# A minibinder on carboxymethylenebutenolidase, one swap at a time

The target is carboxymethylenebutenolidase, an enzyme that hydrolyses dienelactones. No binding has been measured here: every structure and every outcome below is computed.

Target sequence: MTFTMPRTLKLVVAALLLPLATGAMQAQDWAKTRLEASPRHHEYVPLKHGDRTVQAFVVYPEVKTKAPVVILIHEIFGLSDWAKEMADELAAQGFIVIAPDLLTGFGPNGGGSDAFPNQDASVKAVSGLDPAVVNADLDAAADYGKKLPAANGKLAVTGFCWGGGKSFAFAAHRKDLSAAFVFYGPGPSDVTTITAPVYGFYAGNDARIGATLPATTDAMKAAGKKYEPITYDGAGHGFMRAGEDPGNTVPGNKTAREQAFTRLVTLIKEMKAAPVAANARRNKTVAQRSQPAASCHANTDTAKANPTPQPIETTAIM

The starting design is a 63-residue helical minibinder.

Starting binder sequence: MSLYEILLKIITEMNYDEFADFLADFPELIKVITEEALEKILEYYRKGDYKKAVEEMIKELNK

Predicted structure:
């Protein structure tokens, strides 16, 4: 990297500096900078369930009123700086956000997401996570959030990419959600257990995930479940991150990010408390009530009380 | 079409984020691949060298 300059210093300097500038860039440095500048309180909380403790990044809003709780599920890249910055942006809108590090204990030397040297290194670890452990970690985050004194009783899950699929699956697992938000992720094979409305956010230039939408829409409709997908033309997979990246060169990503974030915030503010299970078990045999994940109640489906779903926005079919 | 040709056609229409998610949803590869080999495939993809990315994927699948 030695710079040598005659009288044409400007030309040689430009040529020598370009590779250096690109070689020093870390993924999501812009997100880390924004996160560090945030005025909101951030903390890590250990969430214990059984023999496992999962670390969660928690961000509190700058309001004194009680707030909804939003569980945020990270991308295939783990609890990255962007995932934490996204949690912070949602908290700026008045929400308590809990982003569990699902890689806790699976990283190098028993660490979590931050123990990996870069985003690429975490991909294999995230892909290997047991879905049952993911759901249990998310249950621990949801249980913790609902018990916060600042919580208003409304609980949502949101997830991006890999986390989008996990958000959809969590809606099939957990019965006390006010809403689930799915960003460019596939639906679960069995949707019949979903009780919360599911709001989908999809990229027009995402052929793989887009190809899943007709079957998911048909399955949700056949099961009588509320599903409102919106596809953002001109956007690619991952547009919620790419659309706020200063290095983004795809204008559709920025537009989709802005529209989808506005829709997400609006829907969280308008969501209703989950219905209390009408046939909830009231008996005192709760000795096994040591937080069983199968506490999903077999109750009378409140979907009968819901009006026919209204399309908020219809995008072109894939 | 060969597996090579099918994979090459599929991945050239993705972006990097979509490719990473696609690899994670490819259990036959994930079961056998080392962390180092997966990072190599991702690096080839990021550089736009899709042929080498697919060649490495197939090499790992044939182990």
């Amino acid at each position: 990297m030695t710079f040598t300059m005659p009288r044409t210093l400007k030309l040689v300097v430009a040529a020598l500096l370009l590779p250096l500038a690109t070689g020093a860039m870390q993924a999501q440095d812009w997100a880390k900078t924004r996160l560090e500048a945030s005025p909101r309180h951030h903390e890590y909380v250990p969430l214990k369930h059984g023999d496992r403790t999962v670390q969660a990044f928690v961000v509190y809003p700058e309001v004194k009123t009680k707030a909804p709780v939003v569980i945020l599920i990270h991308e295939i890249f783990g609890l990255s700086d962007w995932a934490k910055e996204m949690a912070d942006e949602l908290a700026a809108q008045g929400f308590i956000v809990i982003a569990p590090d699902l890689l806790t204990g699976f990283g190098p030397n028993g660490g979590g997401s931050d123990a990996f040297p870069n985003q690429d290194a975490s991909v294999k670890a995230v892909s290997g996570l047991d879905p049952a452990v993911v759901n249990a970690d998310l249950d621990a985050a949801a249980d913790y959030g609902k018990k916060l004194p600042a919580a208003n009783g409304k609980l949502a899950v949101t997830g991006f990419c890999w986390g989008g699929g996990k958000s959809f699956a969590f809606a099939a697992h957990r019965k006390d959600l006010s809403a689930a938000f799915v960003f460019y992720g596939p639906g679960p094979s069995d949707v019949t257990t979903i009780t919360a409305p599911v709001y989908g956010f999809y990229a027009g230039n995402d052929a793989r995930i887009g190809a899943t939408l007709p079957a998911t829409t048909d399955a949700m409709k056949a099961a009588g479940k509320k599903y409102e997908p919106i596809t953002y033309d001109g956007a690619g997979h991952g547009f919620m991150r790419a659309g706020e990246d200063p290095g983004n060169t795809v204008p559709g990503n920025k537009t989709a990010r802005e529209q989808a974030f506005t829709r997400l915030v609006t829907l969280i503010k308008e969501m209703k408390a989950a219905p209390v299970a009408a046939n909830a078990r009231r008996n005192k045999t709760v000795a096994q009530r040591s937080q069983p994940a199968a506490s999903c109640h077999a109750n009378t489906d409140t979907a009968k009380a819901n009006p026919t779903p209204q399309p908020i926005e219809t995008t072109a079919i894939m | 079409m060969s597996l090579y040709e099918i994979l090459l056609k599929i991945i050239t229409e993705m972006n990097y984020d979509e490719f990473a998610d696609f690899l994670a949803d490819f259990p036959e590869l994930i079961k056998v691949i080392t962390e180092e080999a997966l990072e190599k495939i991702l690096e080839y993809y990021r550089k736009g060298d899709y042929k080498k990315a697919v060649e490495e994927m197939i090499k790992e699948l044939n182990k």

How does it sit? Helix 2 supplies most of the contacts. Its Asp17 forms a salt bridge with the target's Arg241, Asp21 and Asp25 both pair with the target's Arg208, and Tyr16 packs on the target's Phe77. Just before that helix, Asn15 hydrogen-bonds to the backbone of the target's His237. Helix 4 lies along target residues 120 to 124, where binder Leu38 and Leu42 pack and Arg46 forms a salt bridge with Asp120. Some acidic binder residues also sit near acidic target residues: Asp17 near Glu75, Glu18 near Asp206, and Glu43 near Asp120.

1. What happens if the loop residue Asn15, which hydrogen-bonds to the backbone of the target's His237, becomes the longer glutamine in N15Q? The variant is far inferior by the score, and the parent stays as it was. Gln15 has no reliably modelled position, so no replacement contact can be named. Both side chains carry an amide, so the extra length is the likelier problem.

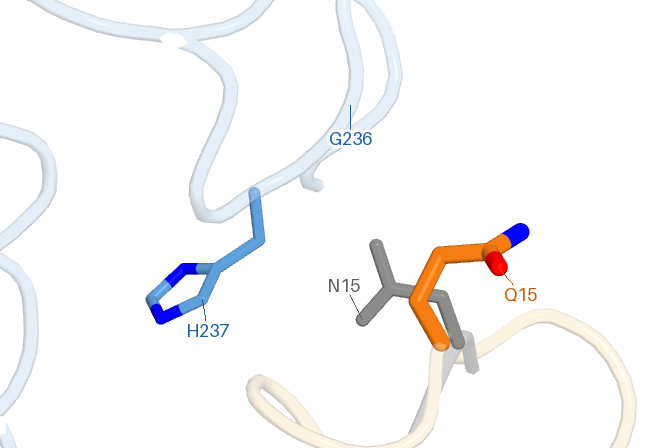
Close-up of N15Q, old side chain gray and new one orange, with the target's Gly236 and His237 in blue. Each close-up shows one of several predicted models, with close polar atoms joined by dashes; the text goes by what most predictions agree on, which may be fewer bonds.

2. Can the binder do without two charges at once, in D17L + R46H? In the parent, Asp17 on helix 2 pairs with the target's Arg241 and packs on His237, while Arg46 on helix 4 pairs with the target's Asp120. Predicted affinity is about level, and the parent is kept. Leu17 now packs on the target's Glu75, Phe77, Cys161 and His237, and His46 keeps a hydrogen bond to Asp120. The pose also shifts, so nonpolar packing may be making up for lost charge pairing, but the two swaps cannot be separated.

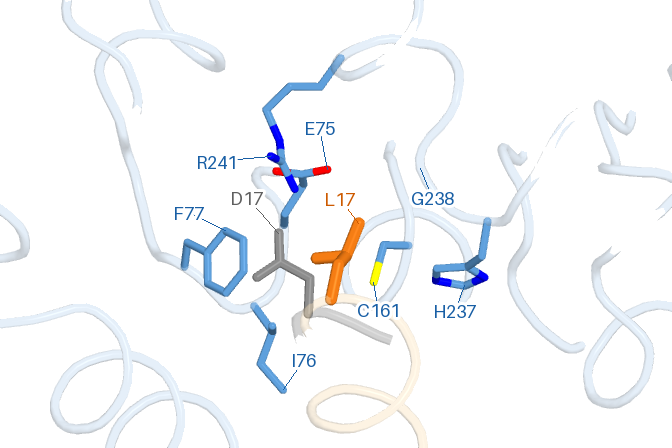
Close-up of D17L, the old binder laid onto the new pose, with the target's Glu75, Phe77, Cys161, His237 and Arg241 among the residues drawn.

3. Would a positive charge suit position 16, given the target's Asp120 nearby? Y16R replaces a helix 2 tyrosine that packs on the target's Phe77 and hydrogen-bonds to Asp120. The modelled interface deteriorates badly, and the parent remains. Arg16 cannot be placed with confidence, so the expected attraction to Asp120 is not seen, and the contacts do not say why.

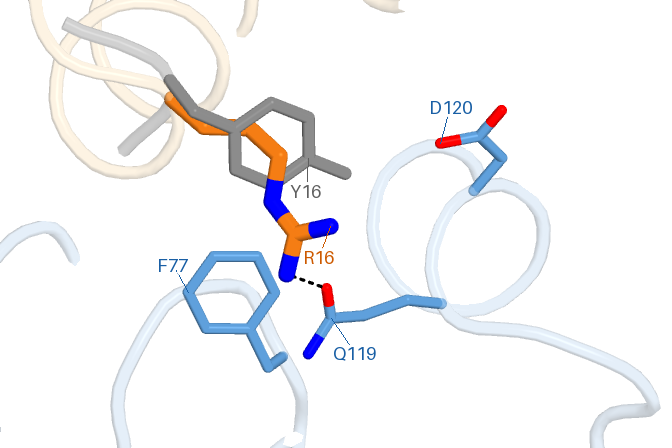
Close-up of Y16R, with the target's Phe77, Gln119 and Asp120.

4. What do a shorter acid and a larger ring do together, in E18D + L42F? Glu18 on helix 2 packs on the target's Asp206 and His237, with its charge uncomfortably near Asp206. Leu42 on helix 4 packs on the target's Asp120 and Val123. The pair is superior by the score, and both swaps carry forward into a new parent. Asp18 still sits near Asp206 but now forms a salt bridge with the target's Arg208, and Phe42 packs on the same two residues as Leu42 did. The new charge pair may help, as may the broader aromatic surface; neither swap is tested alone.

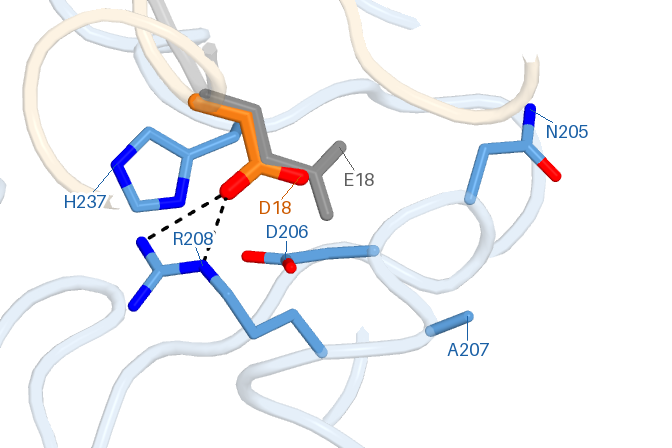
Close-up of E18D, with the target's Asp206, Arg208 and His237 among the residues drawn.

5. How much rests on Asp25 and Leu38? D25N + L38A changes the helix 2 aspartate that pairs with the target's Arg208 and the helix 4 leucine that packs on Lys124. Predicted affinity is far lower, and the parent stands. Asn25 hardly meets Arg208, and Ala38 has no lasting contact with the target. Losing a charge pair and trimming a nonpolar side chain could each contribute.

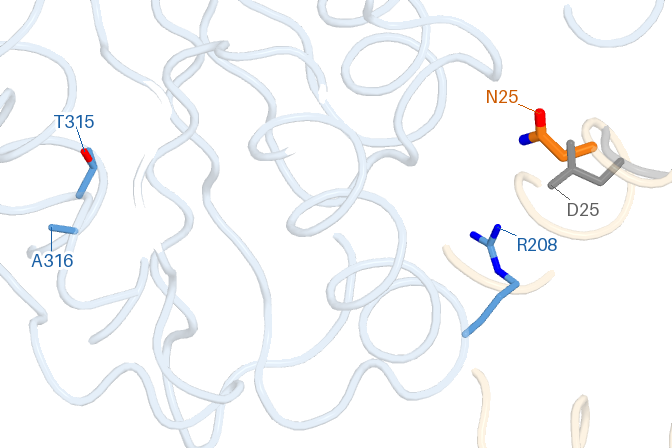
Close-up of D25N, with the target's Arg208, Thr315 and Ala316.

6. Does D25N fare differently alongside another partner, in L23M + D25N? Leu23, also on helix 2, has no steady contact with the target, while Asp25 again starts from its salt bridge with Arg208. The variant is inferior by the score, and the parent is unchanged. Met23 gains no target contact and Asn25 loses its own. The missing charge pair is a plausible cause, though L23M could also play a part.

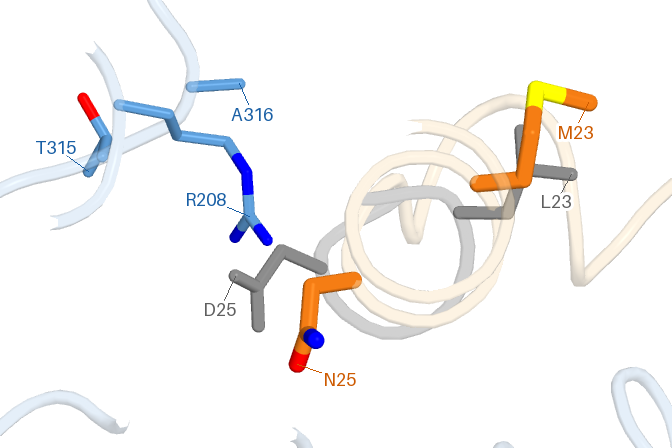
Close-up of D25N and L23M, with the target's Arg208, Thr315 and Ala316.

7. Is a hydroxyl welcome on the ring at position 42? F26I + F42Y tests this together with a change at Phe26, a loop residue that does not steadily touch the target. Phe42 packs on the target's Asp120 and Val123. The modelled interface deteriorates sharply, and the parent is retained. Tyr42 packs on the same two residues, so its own contacts do not explain the fall. Elsewhere, the binder's Asp17 no longer packs on His237, nor its Ala20 on Phe77.

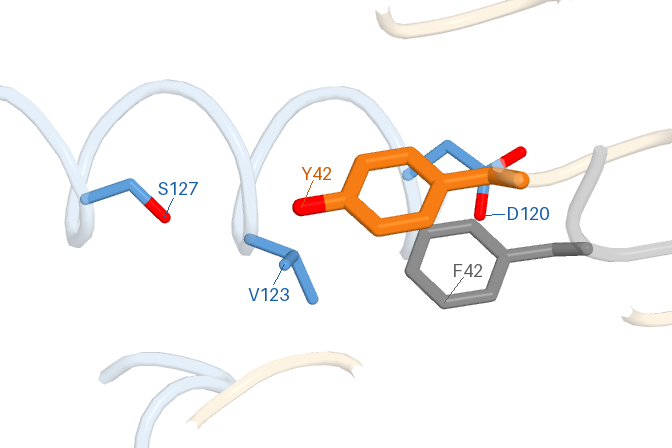
Close-up of F42Y, with the target's Asp120, Val123 and Ser127.

8. Does the shape of the side chain at position 14 matter, when Met14 in the loop only grazes the target's Arg208? M14I tries a branched residue of similar greasiness. Predicted affinity decreases, and the parent stays. Ile14 grazes Arg208 just as lightly, and the binder's Asp18 even gains packing there, so the contacts leave the drop unexplained.

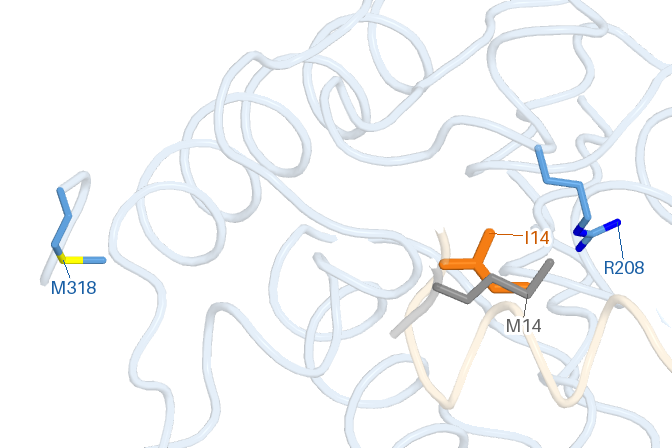
Close-up of M14I, with the target's Arg208 and Met318.

9. What if Tyr16 gives way to a flexible, nonpolar side chain, in Y16M? The tyrosine packs on the target's Phe77 and hydrogen-bonds to Asp120. By the score the variant is roughly equal, so the parent is kept. Met16 makes no steady target contact, and Asp17 stops packing on His237. The tyrosine's contacts may therefore add little, or the shifted pose may compensate for them.

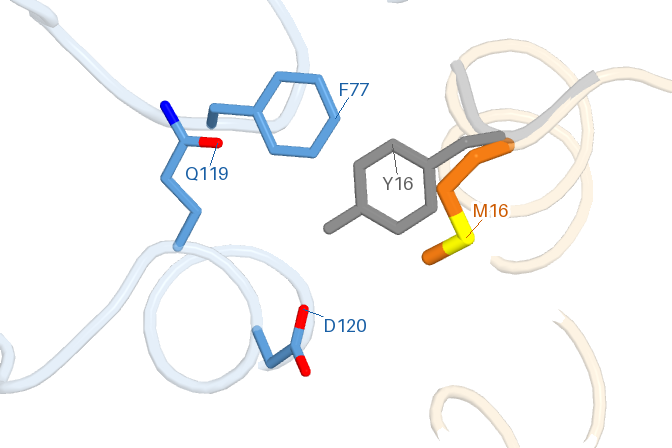
Close-up of Y16M, with the target's Phe77, Gln119 and Asp120.

10. And if the same tyrosine, with the same contacts to Phe77 and Asp120, shrinks to a small polar residue in Y16T? Predicted affinity barely differs, and the parent holds its place. Thr16 has no steady contact with the target either. Losing the ring again carries no clear predicted cost, which suggests that this position tolerates some uncharged replacements.

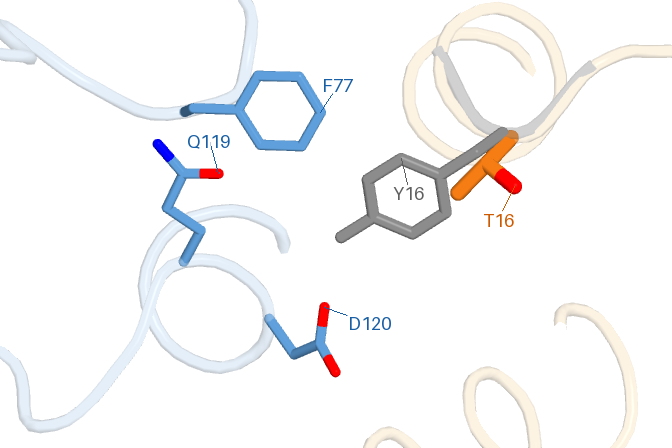
Close-up of Y16T, with the target's Phe77, Gln119 and Asp120.

11. Can a polar side chain stand in for Ile30, the helix 3 residue that packs on the target's Ser127? I30Q puts an amide there. The variant is inferior by the score, and the parent remains. Gln30 only skims Ser127, and Asp17 loses its packing on His237, although Ala20 and Glu35 gain contacts with Val123 and Lys124. Glutamine's polarity probably makes it a poorer packing residue here.

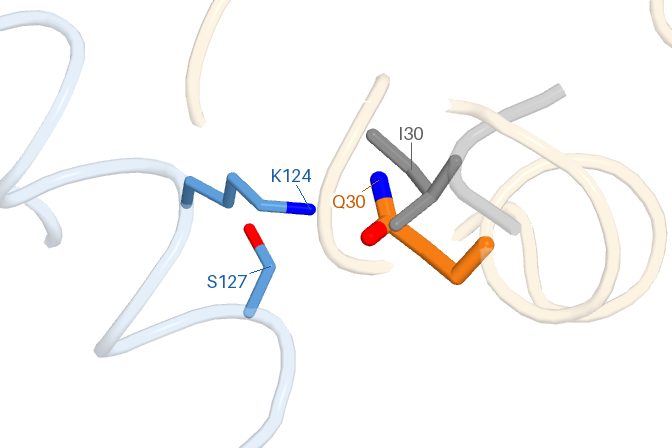
Close-up of I30Q, with the target's Lys124 and Ser127.

12. Will helix 4 accept a proline, in E39P? Glu39 makes only slight contact with the target's Asn118 and Asp120. The predicted affinity is essentially unchanged, and the parent is not replaced. Pro39 has no steady target contact. Since so little contact was there to lose, a near-even result is unsurprising, even though proline often disturbs helices.

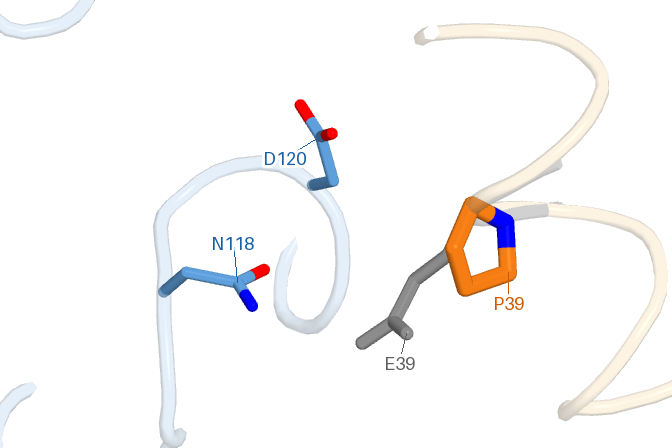
Close-up of E39P, with the target's Asn118 and Asp120.

13. Could large aromatic rings do more than a charge, in D25W + F26W? Asp25 holds its salt bridge with the target's Arg208, while Phe26 has no steady contact. The modelled interface deteriorates, and the parent stands. Trp25 packs on the target's Trp162, Gly165, Lys166 and Pro186, but Trp26 finds nothing steady. Several contacts elsewhere disappear, including the hydrogen bond from Ile33's backbone to Lys124. The new packing seemingly fails to repay what is lost, though the swaps are not separated.

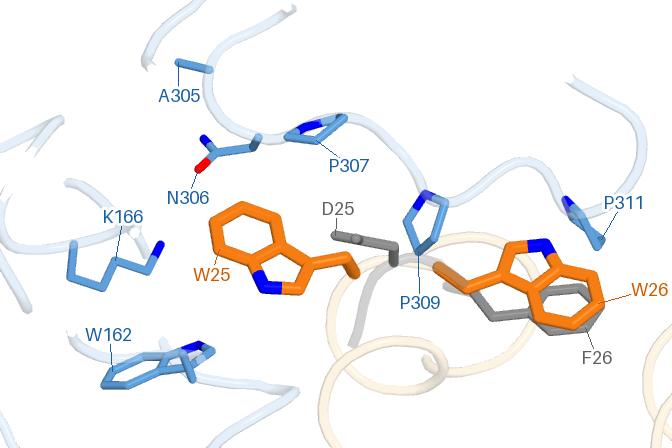
Close-up of D25W and F26W, with the target's Trp162, Lys166 and Pro307 among the residues drawn.

14. What does E35M do on helix 4, where Glu35 just brushes the target's Lys124? Predicted affinity is higher, and the swap carries forward into a new parent. Met35 packs on the target's Asp120, Ala121 and Lys124, and Ala20 gains packing on Val123. In exchange, Asp17 leaves His237 and Ile33 loses its backbone hydrogen bond to Lys124. The long nonpolar side chain likely helps by covering more of the surface.

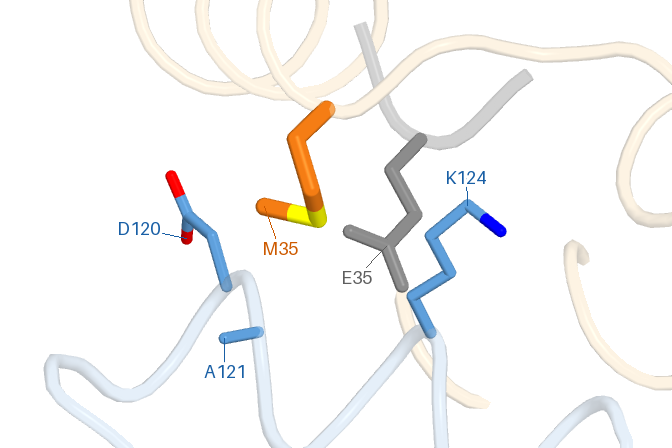
Close-up of E35M, with the target's Asp120, Ala121 and Lys124.

15. Does Asp17 need its charge, given that it pairs with the target's Arg241 but sits near the acidic Glu75? D17N removes the charge and nearly keeps the size. The variant is inferior by the score, and the parent is kept. Asn17 hydrogen-bonds to Glu75 and packs on Phe77 and His237, yet the salt bridge is gone. Losing it is the likely cost, although leucine here, tested with R46H in an earlier parent, came out about even.

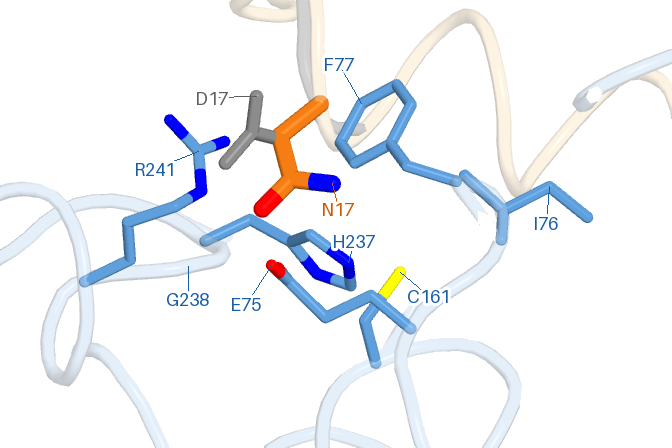
Close-up of D17N, with the target's Glu75, Phe77, His237 and Arg241 among the residues drawn.

16. Can a single added hydroxyl matter, in A24S? Ala24 on helix 2 packs on the target's Ser127. The modelled interface improves, and the swap joins the parent. Ser24 packs on the same Ser127, with no new contact to account for the gain. The small, polar side chain evidently fits, but the contacts say no more than that.

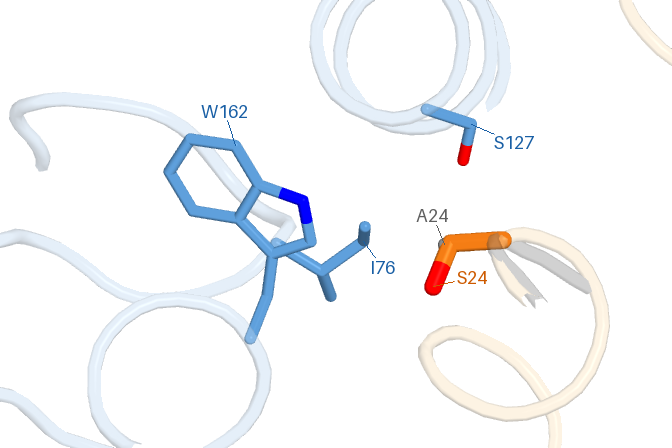
Close-up of A24S, with the target's Ile76, Ser127 and Trp162.

The last parent is the overall best, carrying E18D, A24S, E35M and L42F. It is far superior to the starting design by the score, and its interface is modelled with confidence.

Final binder sequence: MSLYEILLKIITEMNYDDFADFLSDFPELIKVITMEALEKIFEYYRKGDYKKAVEEMIKELNK

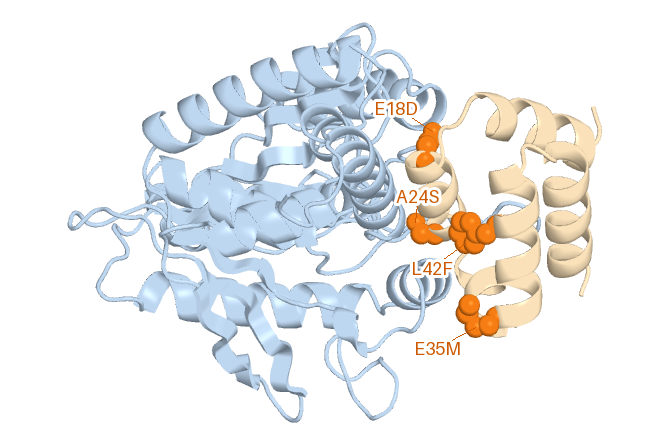
The whole final complex, target pale blue and binder pale orange, with the side chains that differ from the start as orange spheres.

What does this target want from a binder? The predictions favor acids on helix 2 facing the target's arginines: Asp18, Asp21 and Asp25 toward Arg208, and Asp17 toward Arg241. Every swap that removes Asp25 scores worse, though always with a second change, and Asp21 is never tested. At position 17, asparagine is a poor choice, while leucine remains open. Asn15 should stay, since even glutamine is predicted to be costly. Position 16 accepts tyrosine, methionine or threonine, but not arginine.

Around the target's Asp120, Val123 and Lys124, nonpolar side chains are favored: Met35 has the clearest support, with Phe42 and Leu38 supported only through paired swaps. Ile30 should stay nonpolar, and Met14 is better left alone than changed to isoleucine. Position 24 suits a small serine, and position 39 appears tolerant. What to avoid, then, is trading away a charge pair with Arg208, or putting a polar side chain where Ile30 packs.